# Side-chain recognition between a nanobody and a Conexibacter protein

The starting design is a 123-residue nanobody set against a plasmid stabilization system protein from Conexibacter. All structures here are modelled, and every statement about binding is a prediction drawn from those models rather than a measurement.

Target sequence: MPEIRVAAAAAEDLRELILTHELPPDTPQRVAGRLSPLRRFPKLGPALDGRWAGTRYVLGPWSWLVIVYEYDASADVVTVLTMRDARRVDAPTSS

Starting nanobody: QVQLQESGGGLVQAGSSLRLACAATGSISSIDQMGWYRQAPGKQRGMVAIIQKDGGTFYADSVKGRFTISRDNAKNTVYLQMNSLKPEDTATYYCHANSVSSSGDGLYSSDYWGQGTQVTVSS

Computed backbone of the complex, before any changes:
Amino acid sequence: MPEIRVAAAAAEDLRELILTHELPPDTPQRVAGRLSPLRRFPKLGPALDGRWAGTRYVLGPWSWLVIVYEYDASADVVTVLTMRDARRVDAPTSS
Amino acid sequence: QVQLQESGGGLVQAGSSLRLACAATGSISSIDQMGWYRQAPGKQRGMVAIIQKDGGTFYADSVKGRFTISRDNAKNTVYLQMNSLKPEDTATYYCHANSVSSSGDGLYSSDYWGQGTQVTVSS
Repeated sequence: MPEIRVAAAAAEDLRELILTHELPPDTPQRVAGRLSPLRRFPKLGPALDGRWAGTRYVLGPWSWLVIVYEYDASADVVTVLTMRDARRVDAPTSS
Repeated sequence: QVQLQESGGGLVQAGSSLRLACAATGSISSIDQMGWYRQAPGKQRGMVAIIQKDGGTFYADSVKGRFTISRDNAKNTVYLQMNSLKPEDTATYYCHANSVSSSGDGLYSSDYWGQGTQVTVSS
């Protein structure tokens, strides 16, 4: 049964998103719920490509929240690497 | 752009079956996965079943063994076969599709929702 680890950068990403997006106080519990299936199916998340090759993703409690992880099959460890607001940027405003 | 159109909902008695369909049109070649979510009044929208581009499937524990998700690639349509329906399955069922693309270090999700179809299971 795989171990799930959360990198410090991913925990910080989540904390920042909670503040900037005014997310509910139970957001960490909701995120944990989206990660729990990886204990049984560590390859559940679709694979990413490009500079993200070797990683996978699951969507968070909201589909704009992308949770990026890797699975090390030899150690049987899932590591959550980062959490991103993956919405497309609207037309740019002047700086 | 992707449009999703659900069909197949209705009012049935407990123990009956229904088959939901979700037809996808538009830029469907980029979709990583499709699935069904449901929402009963006063509850949050929850996942029911997902089918991935490679054919992998995942089910909520509450529907395992009763519901089957499938895909017809020729019709760009995803189905949810719902057997042994219970009153607890009463909800609006939404079709969902999503993808994540990368550009440099950026990640960009696209997600699409149907308008929903009502399933009501009476005892």

Numbering runs sequentially along each chain, not by an antibody scheme. In CDR1, Asp32 meets target Pro46 and Tyr57. CDR2 places Gln52 and Phe58 at target Leu44, and framework Asp61 forms a salt bridge with target Arg40. CDR3 spreads widely, with Asn98 and Val100 at target Tyr57, Leu107 against target Leu48 and Trp52, and Tyr108 along target Arg88. Each variant is compared with the reference, the best design up to that point.

## Gln52Leu

Bearing Gln52Leu, the binder is predicted to bind more strongly. Glutamine's hydrogen bond to the backbone of target Leu44 gives way to glancing contacts along the loop from Lys43 to Pro46. A moderately sized nonpolar side chain may suit this surface better, though such light contacts leave the reason uncertain. The variant becomes the reference.

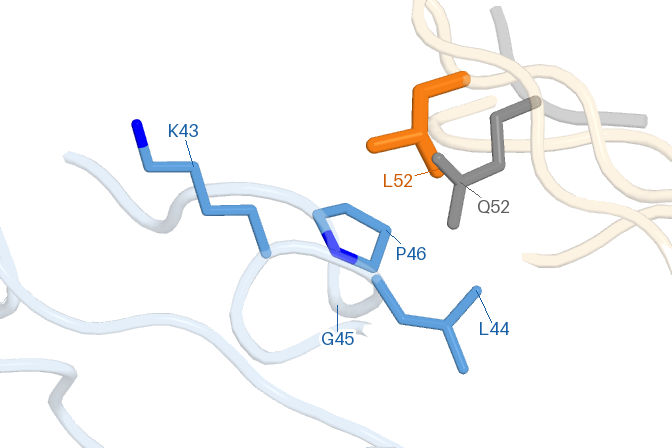
Gln52Leu beside target Lys43 to Pro46, with the old side chain gray, the new one orange and target residues blue. The close-ups each come from a single predicted structure, whose polar contacts are dashed; only those that persist from model to model count as bonds in the text.

## Asn98Lys and Tyr108Phe

With Asn98Lys and Tyr108Phe in place, predicted binding is far worse. In the reference, Asn98 hydrogen-bonds to target Tyr57 and touches Leu59, while Tyr108 rests on target Arg88. The variant cannot be placed reliably, and the effects of the added charge and the missing hydroxyl cannot be separated.

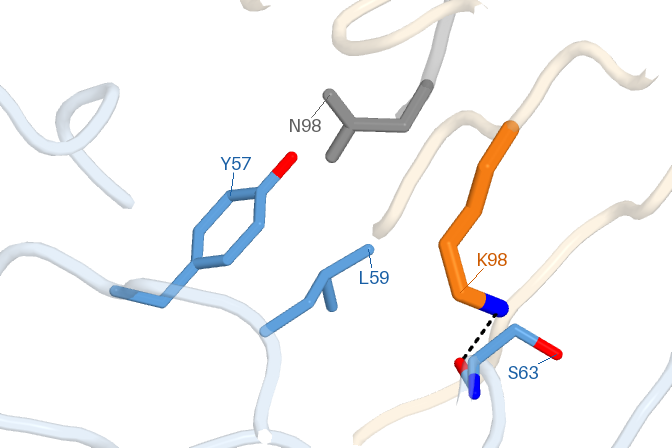
Asn98Lys with target Tyr57, Leu59 and Ser63.

## Asp32Asn

Judged against the reference, the Asp32Asn variant's modelled hold is far looser. Asparagine stays against target Pro46 but loses both the packing and the hydrogen bond with Tyr57. Contacts also change elsewhere, with binder Phe58 leaving target Phe41 and Lys43, so the cost may extend beyond one bond.

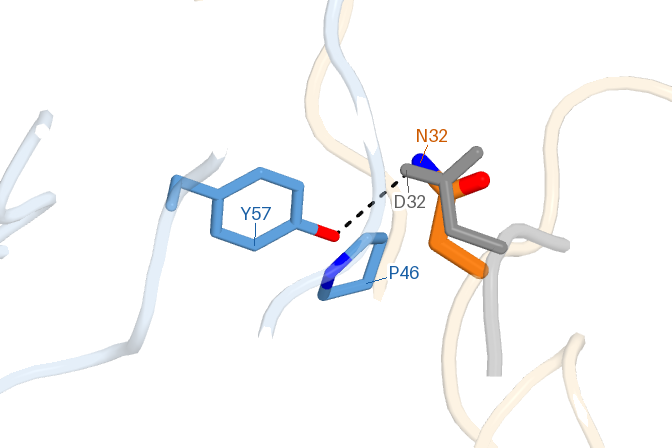
Asp32Asn with target Pro46 and Tyr57.

## Phe58Leu

Carrying Phe58Leu, the binder is expected to bind far worse than the reference. The CDR2 ring lies across target Phe41, Lys43 and Leu44, a span that the smaller, branched leucine may be unable to cover. No dependable pose emerges to confirm this.

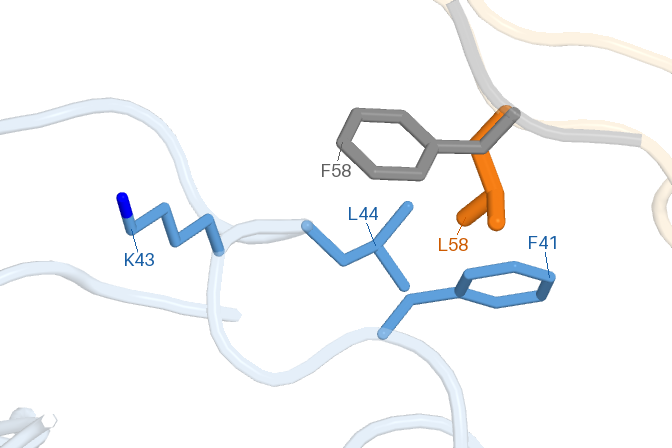
Phe58Leu laid onto the earlier pose, with target Phe41, Lys43 and Leu44.

## Ser102Tyr and Leu107Pro

Under Ser102Tyr and Leu107Pro, computed binding falls sharply. Ser102 only grazes target Asp49 and Trp52 in the reference, whereas Leu107 packs against target Leu48 and Trp52. Either tyrosine's bulk or proline's backbone constraint could disturb CDR3, but the variant's placement is too uncertain to tell.

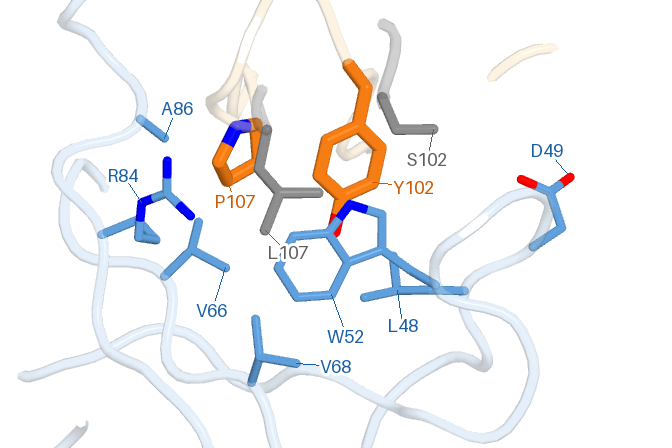
Ser102Tyr and Leu107Pro near target Leu48, Asp49 and Trp52.

## Asp105Glu

Bearing Asp105Glu, the binder has about the same predicted affinity. This CDR3 position keeps its backbone hydrogen bond to target Arg84, adds another to Trp52 and reaches Arg51 with a salt bridge. The cost of desolvating and ordering a longer side chain may offset these gains. The reference keeps Asp105.

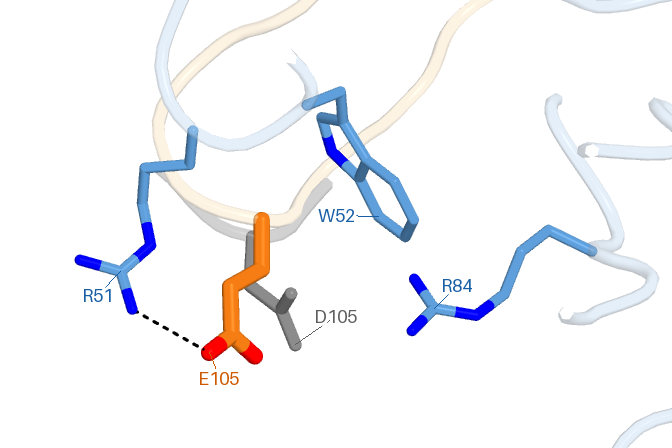
Asp105Glu with target Arg51, Trp52 and Arg84.

## Asp32Asn and Asp111Glu

With Asp32Asn and Asp111Glu together, the binder is predicted to bind better. In CDR3, the longer Glu111 retains contact with target Ser63 and also reaches Leu59. Asn32 now preserves aspartate's contacts, including the hydrogen bond to target Tyr57, and binder Leu52 settles against target Leu44.

Since Asp32Asn alone fares badly, Glu111 appears to compensate for it, perhaps by steadying the pose, although its effect without Asn32 is untested. Both substitutions enter the reference.

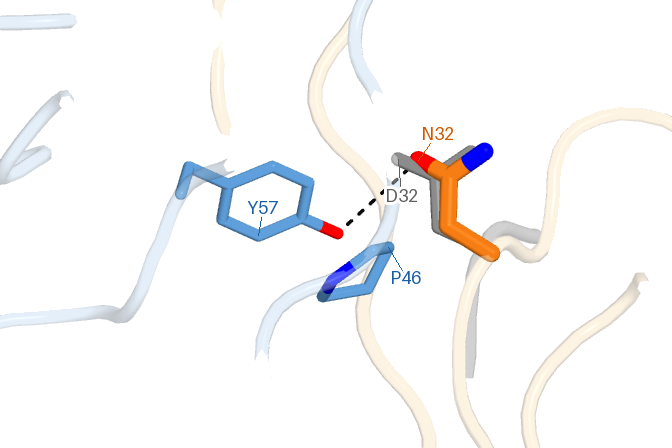
Asp32Asn in the paired variant, with target Pro46 and Tyr57.

## Leu52Phe and Tyr108Phe

Against the new reference, the variant with Leu52Phe and Tyr108Phe has a far looser predicted hold. Phe52 still meets target Leu44 and Pro46, but Phe108 leaves target Arg88 and Val89 and merely brushes Ala86. The binder shifts, and its Asn32 loses packing with target Tyr57. Either substitution could be responsible.

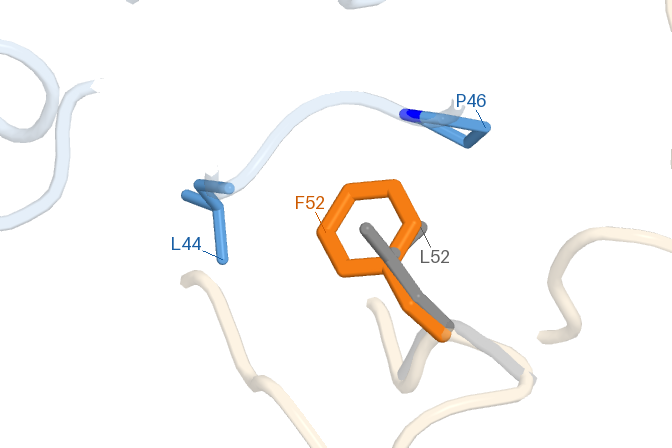
Leu52Phe with target Leu44 and Pro46, the old binder laid onto the new pose.

## Leu52Pro

Carrying Leu52Pro, the binder is modelled as binding worse than the reference. Leucine rests on target Leu44 and Pro46, while proline makes no consistent contact. Its compact ring probably lacks the reach, which suggests that nonpolar character alone is insufficient here.

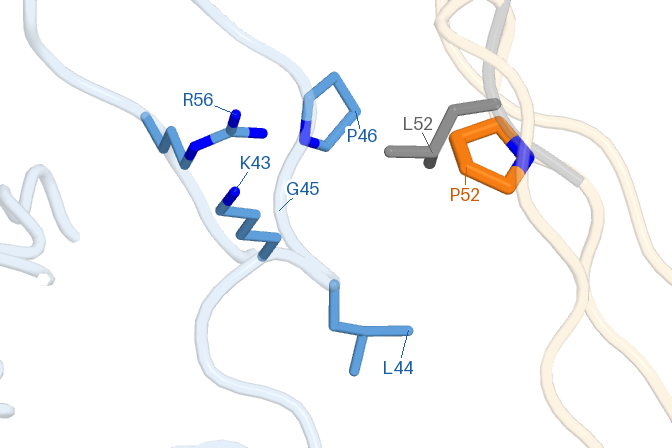
Leu52Pro beside target Lys43 to Pro46 and Arg56.

## Val100Leu

Under Val100Leu, predicted binding is worse. Both side chains touch target Leu48, Tyr57 and Val66, but the backbone hydrogen bond to Tyr57 disappears. Binder Ser102 also loses its bond to target Asp49, and binder Leu107 its contact with target Leu48. The extra carbon may push CDR3 out of position.

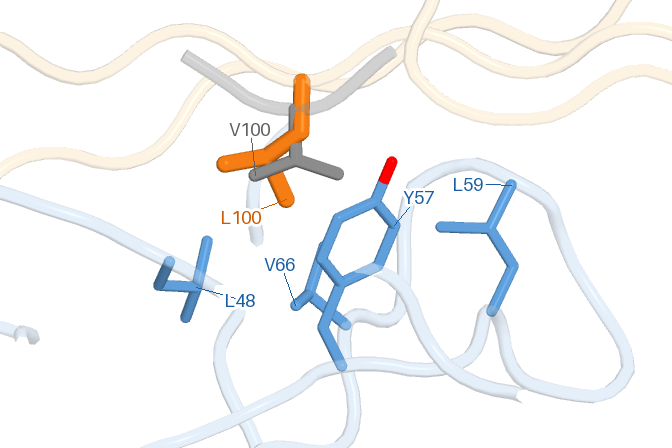
Val100Leu among target Leu48, Tyr57, Leu59 and Val66.

## Asn32Tyr

Bearing Asn32Tyr, the binder is expected to bind much less strongly. Asparagine fits against target Pro46 and Tyr57 and hydrogen-bonds to the latter. A large ring may not fit there, though the model yields no reliable pose to examine.

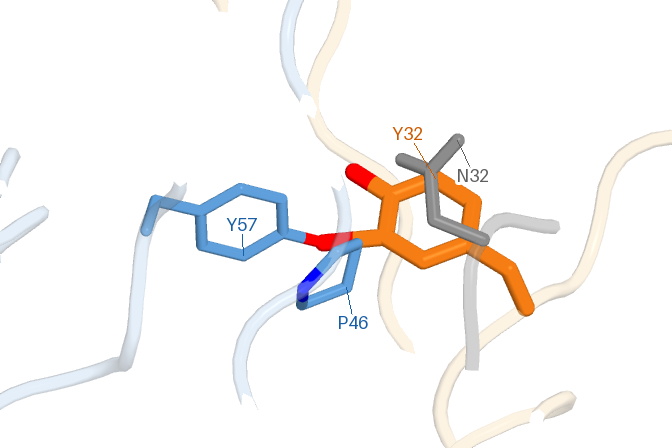
Asn32Tyr with target Pro46 and Tyr57.

## Gly106Arg

With Gly106Arg in CDR3, predicted binding improves. Glycine lightly touches target Trp52, arginine just as lightly touches target Arg87, and binder Leu107 loses its packing with target Leu48. These contacts do not explain the gain. The substitution is carried into the reference.

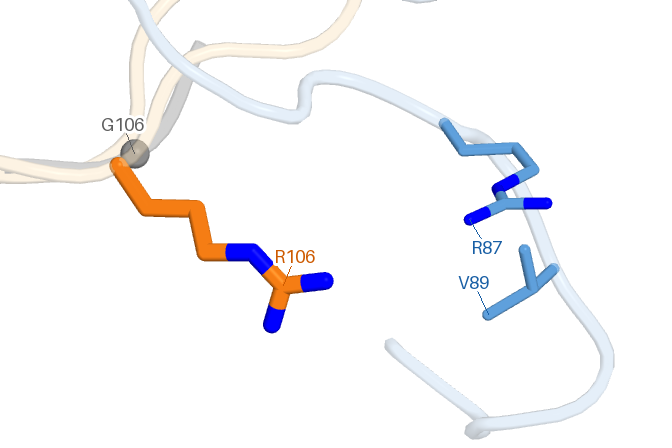
Gly106Arg with target Arg87 and Val89.

## Leu107Tyr

Judged against this reference, the Leu107Tyr variant's computed hold is looser. Tyrosine keeps leucine's contacts with target Trp52 and Arg84, reaches Ala86, and adds hydrogen bonds to Trp52 and the Arg87 backbone. However, binder Ser109 loses its backbone pairing with target Ala86. Accommodating the ring may cost more than the added contacts return.

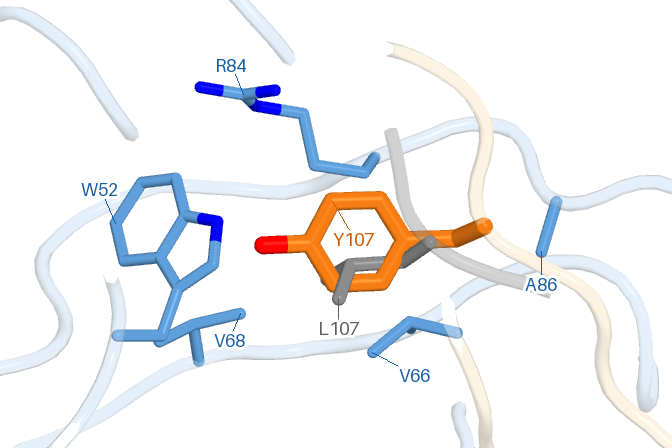
Leu107Tyr near target Trp52, Arg84 and Ala86.

## Asp105Thr and Tyr108Pro

Carrying Asp105Thr and Tyr108Pro, the binder is predicted to bind far worse. The pair removes the charge that pairs with target Arg84 and the ring that lies along target Arg88. No trustworthy pose results, and neither substitution can be singled out.

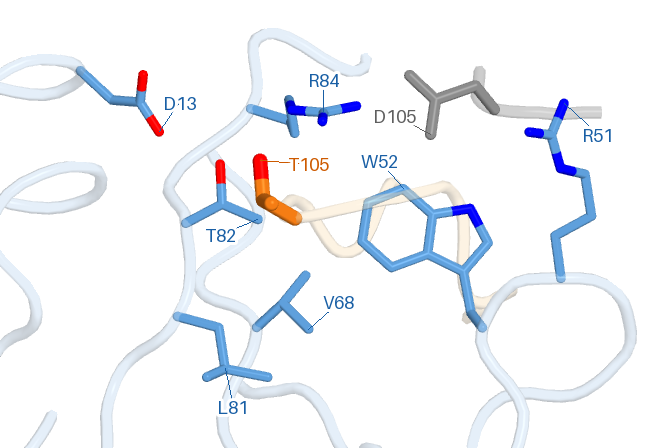
Asp105Thr laid onto the earlier pose, near target Arg51, Trp52 and Arg84.

## Ser109Pro

Under Ser109Pro, modelled binding is essentially unaffected. Serine hydrogen-bonds to the backbone of target Ser63 and Ala86. Proline, lacking both a hydroxyl and an amide hydrogen, instead packs against target Trp64, Val66 and Ala86. The exchange appears roughly even, and the reference keeps Ser109.

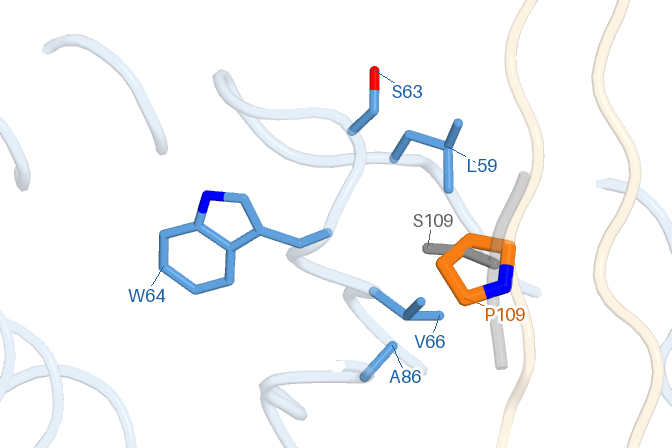
Ser109Pro near target Ser63, Trp64, Val66 and Ala86.

## Phe58Met

Bearing Phe58Met, the binder has much weaker predicted affinity. Methionine retains contact with target Leu44 but loses Phe41 and Lys43, and binder Gln33 no longer hydrogen-bonds to the target's Leu44 backbone. Together with Phe58Leu, this suggests that the site needs a broad aromatic face.

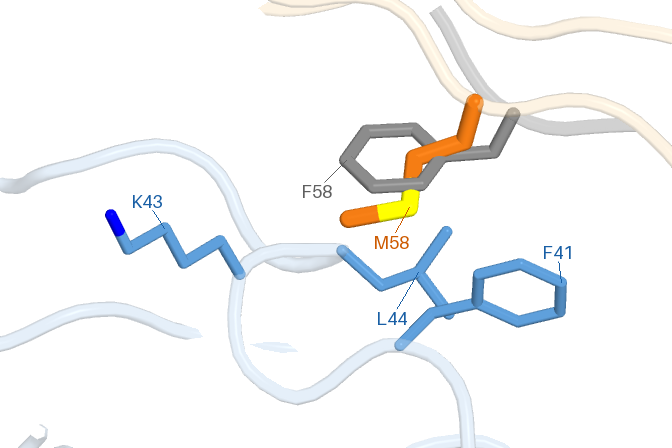
Phe58Met with target Phe41, Lys43 and Leu44.

## Gln33Arg and Leu52Lys

With Gln33Arg and Leu52Lys in place, binding is expected to be far worse. Both positions still touch target Pro46 but lose their contacts with Leu44. Lys52 gains a hydrogen bond to the backbone of target Lys43 yet sits near Arg56, while binder Arg106 lies close to target Arg87. Repulsion between like charges may contribute, but each substitution's share is unknown.

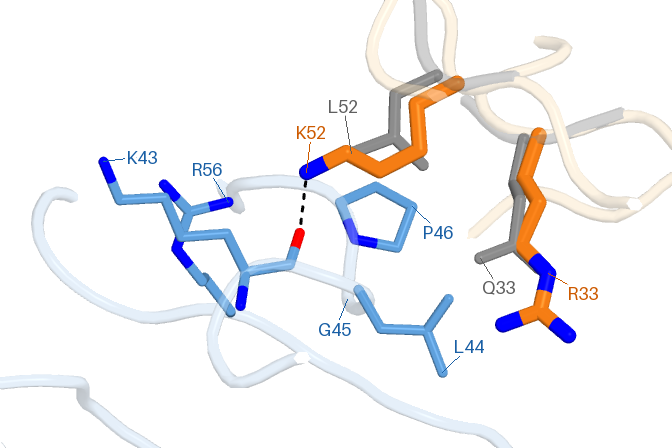
Gln33Arg and Leu52Lys beside target Lys43 to Pro46 and Arg56.

## The design with Asp32Asn, Gln52Leu, Gly106Arg and Asp111Glu

The best design carries these four substitutions. It is predicted to bind far better than the starting nanobody, and its interface is modelled with confidence.

Final sequence: QVQLQESGGGLVQAGSSLRLACAATGSISSINQMGWYRQAPGKQRGMVAIILKDGGTFYADSVKGRFTISRDNAKNTVYLQMNSLKPEDTATYYCHANSVSSSGDRLYSSEYWGQGTQVTVSS

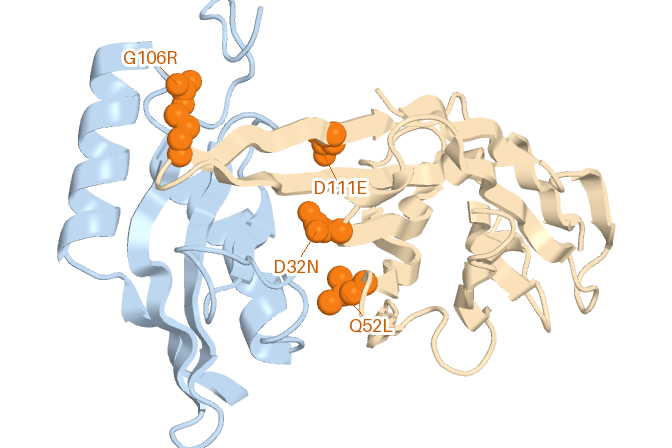
The final complex, with the target pale blue, the binder pale orange and side chains that differ from the start as orange spheres.

## What the target asks of a binder

At the target loop from Phe41 to Pro46, the predictions favor nonpolar side chains of particular shapes: phenylalanine at binder position 58 and leucine at 52, supported by binder Met47 and Ile50. Binder Gln33 and Asp61 add polar links to the target's Leu44 backbone and Arg40, respectively.

Around target Tyr57 and Leu59, they favor compact hydrogen-bonding residues at binder positions 32 and 98, valine at 100 and glutamate at 111. Asn32 is favored only alongside Glu111.

Toward target Trp52 and Arg84 to Arg88, the preferred CDR3 has an acidic residue at 105, leucine at 107 and tyrosine at 108, although that tyrosine is never varied alone. Arginine at 106 helps for unclear reasons, and position 109 accepts serine or proline.

The predictions argue against bulkier residues at binder positions 32, 100 and 107, proline at 52 and loss of the ring at 58. More tentatively, they disfavor positive charge near target Arg56. Added contacts alone are no assurance of better predicted binding, especially when neighboring residues lose theirs.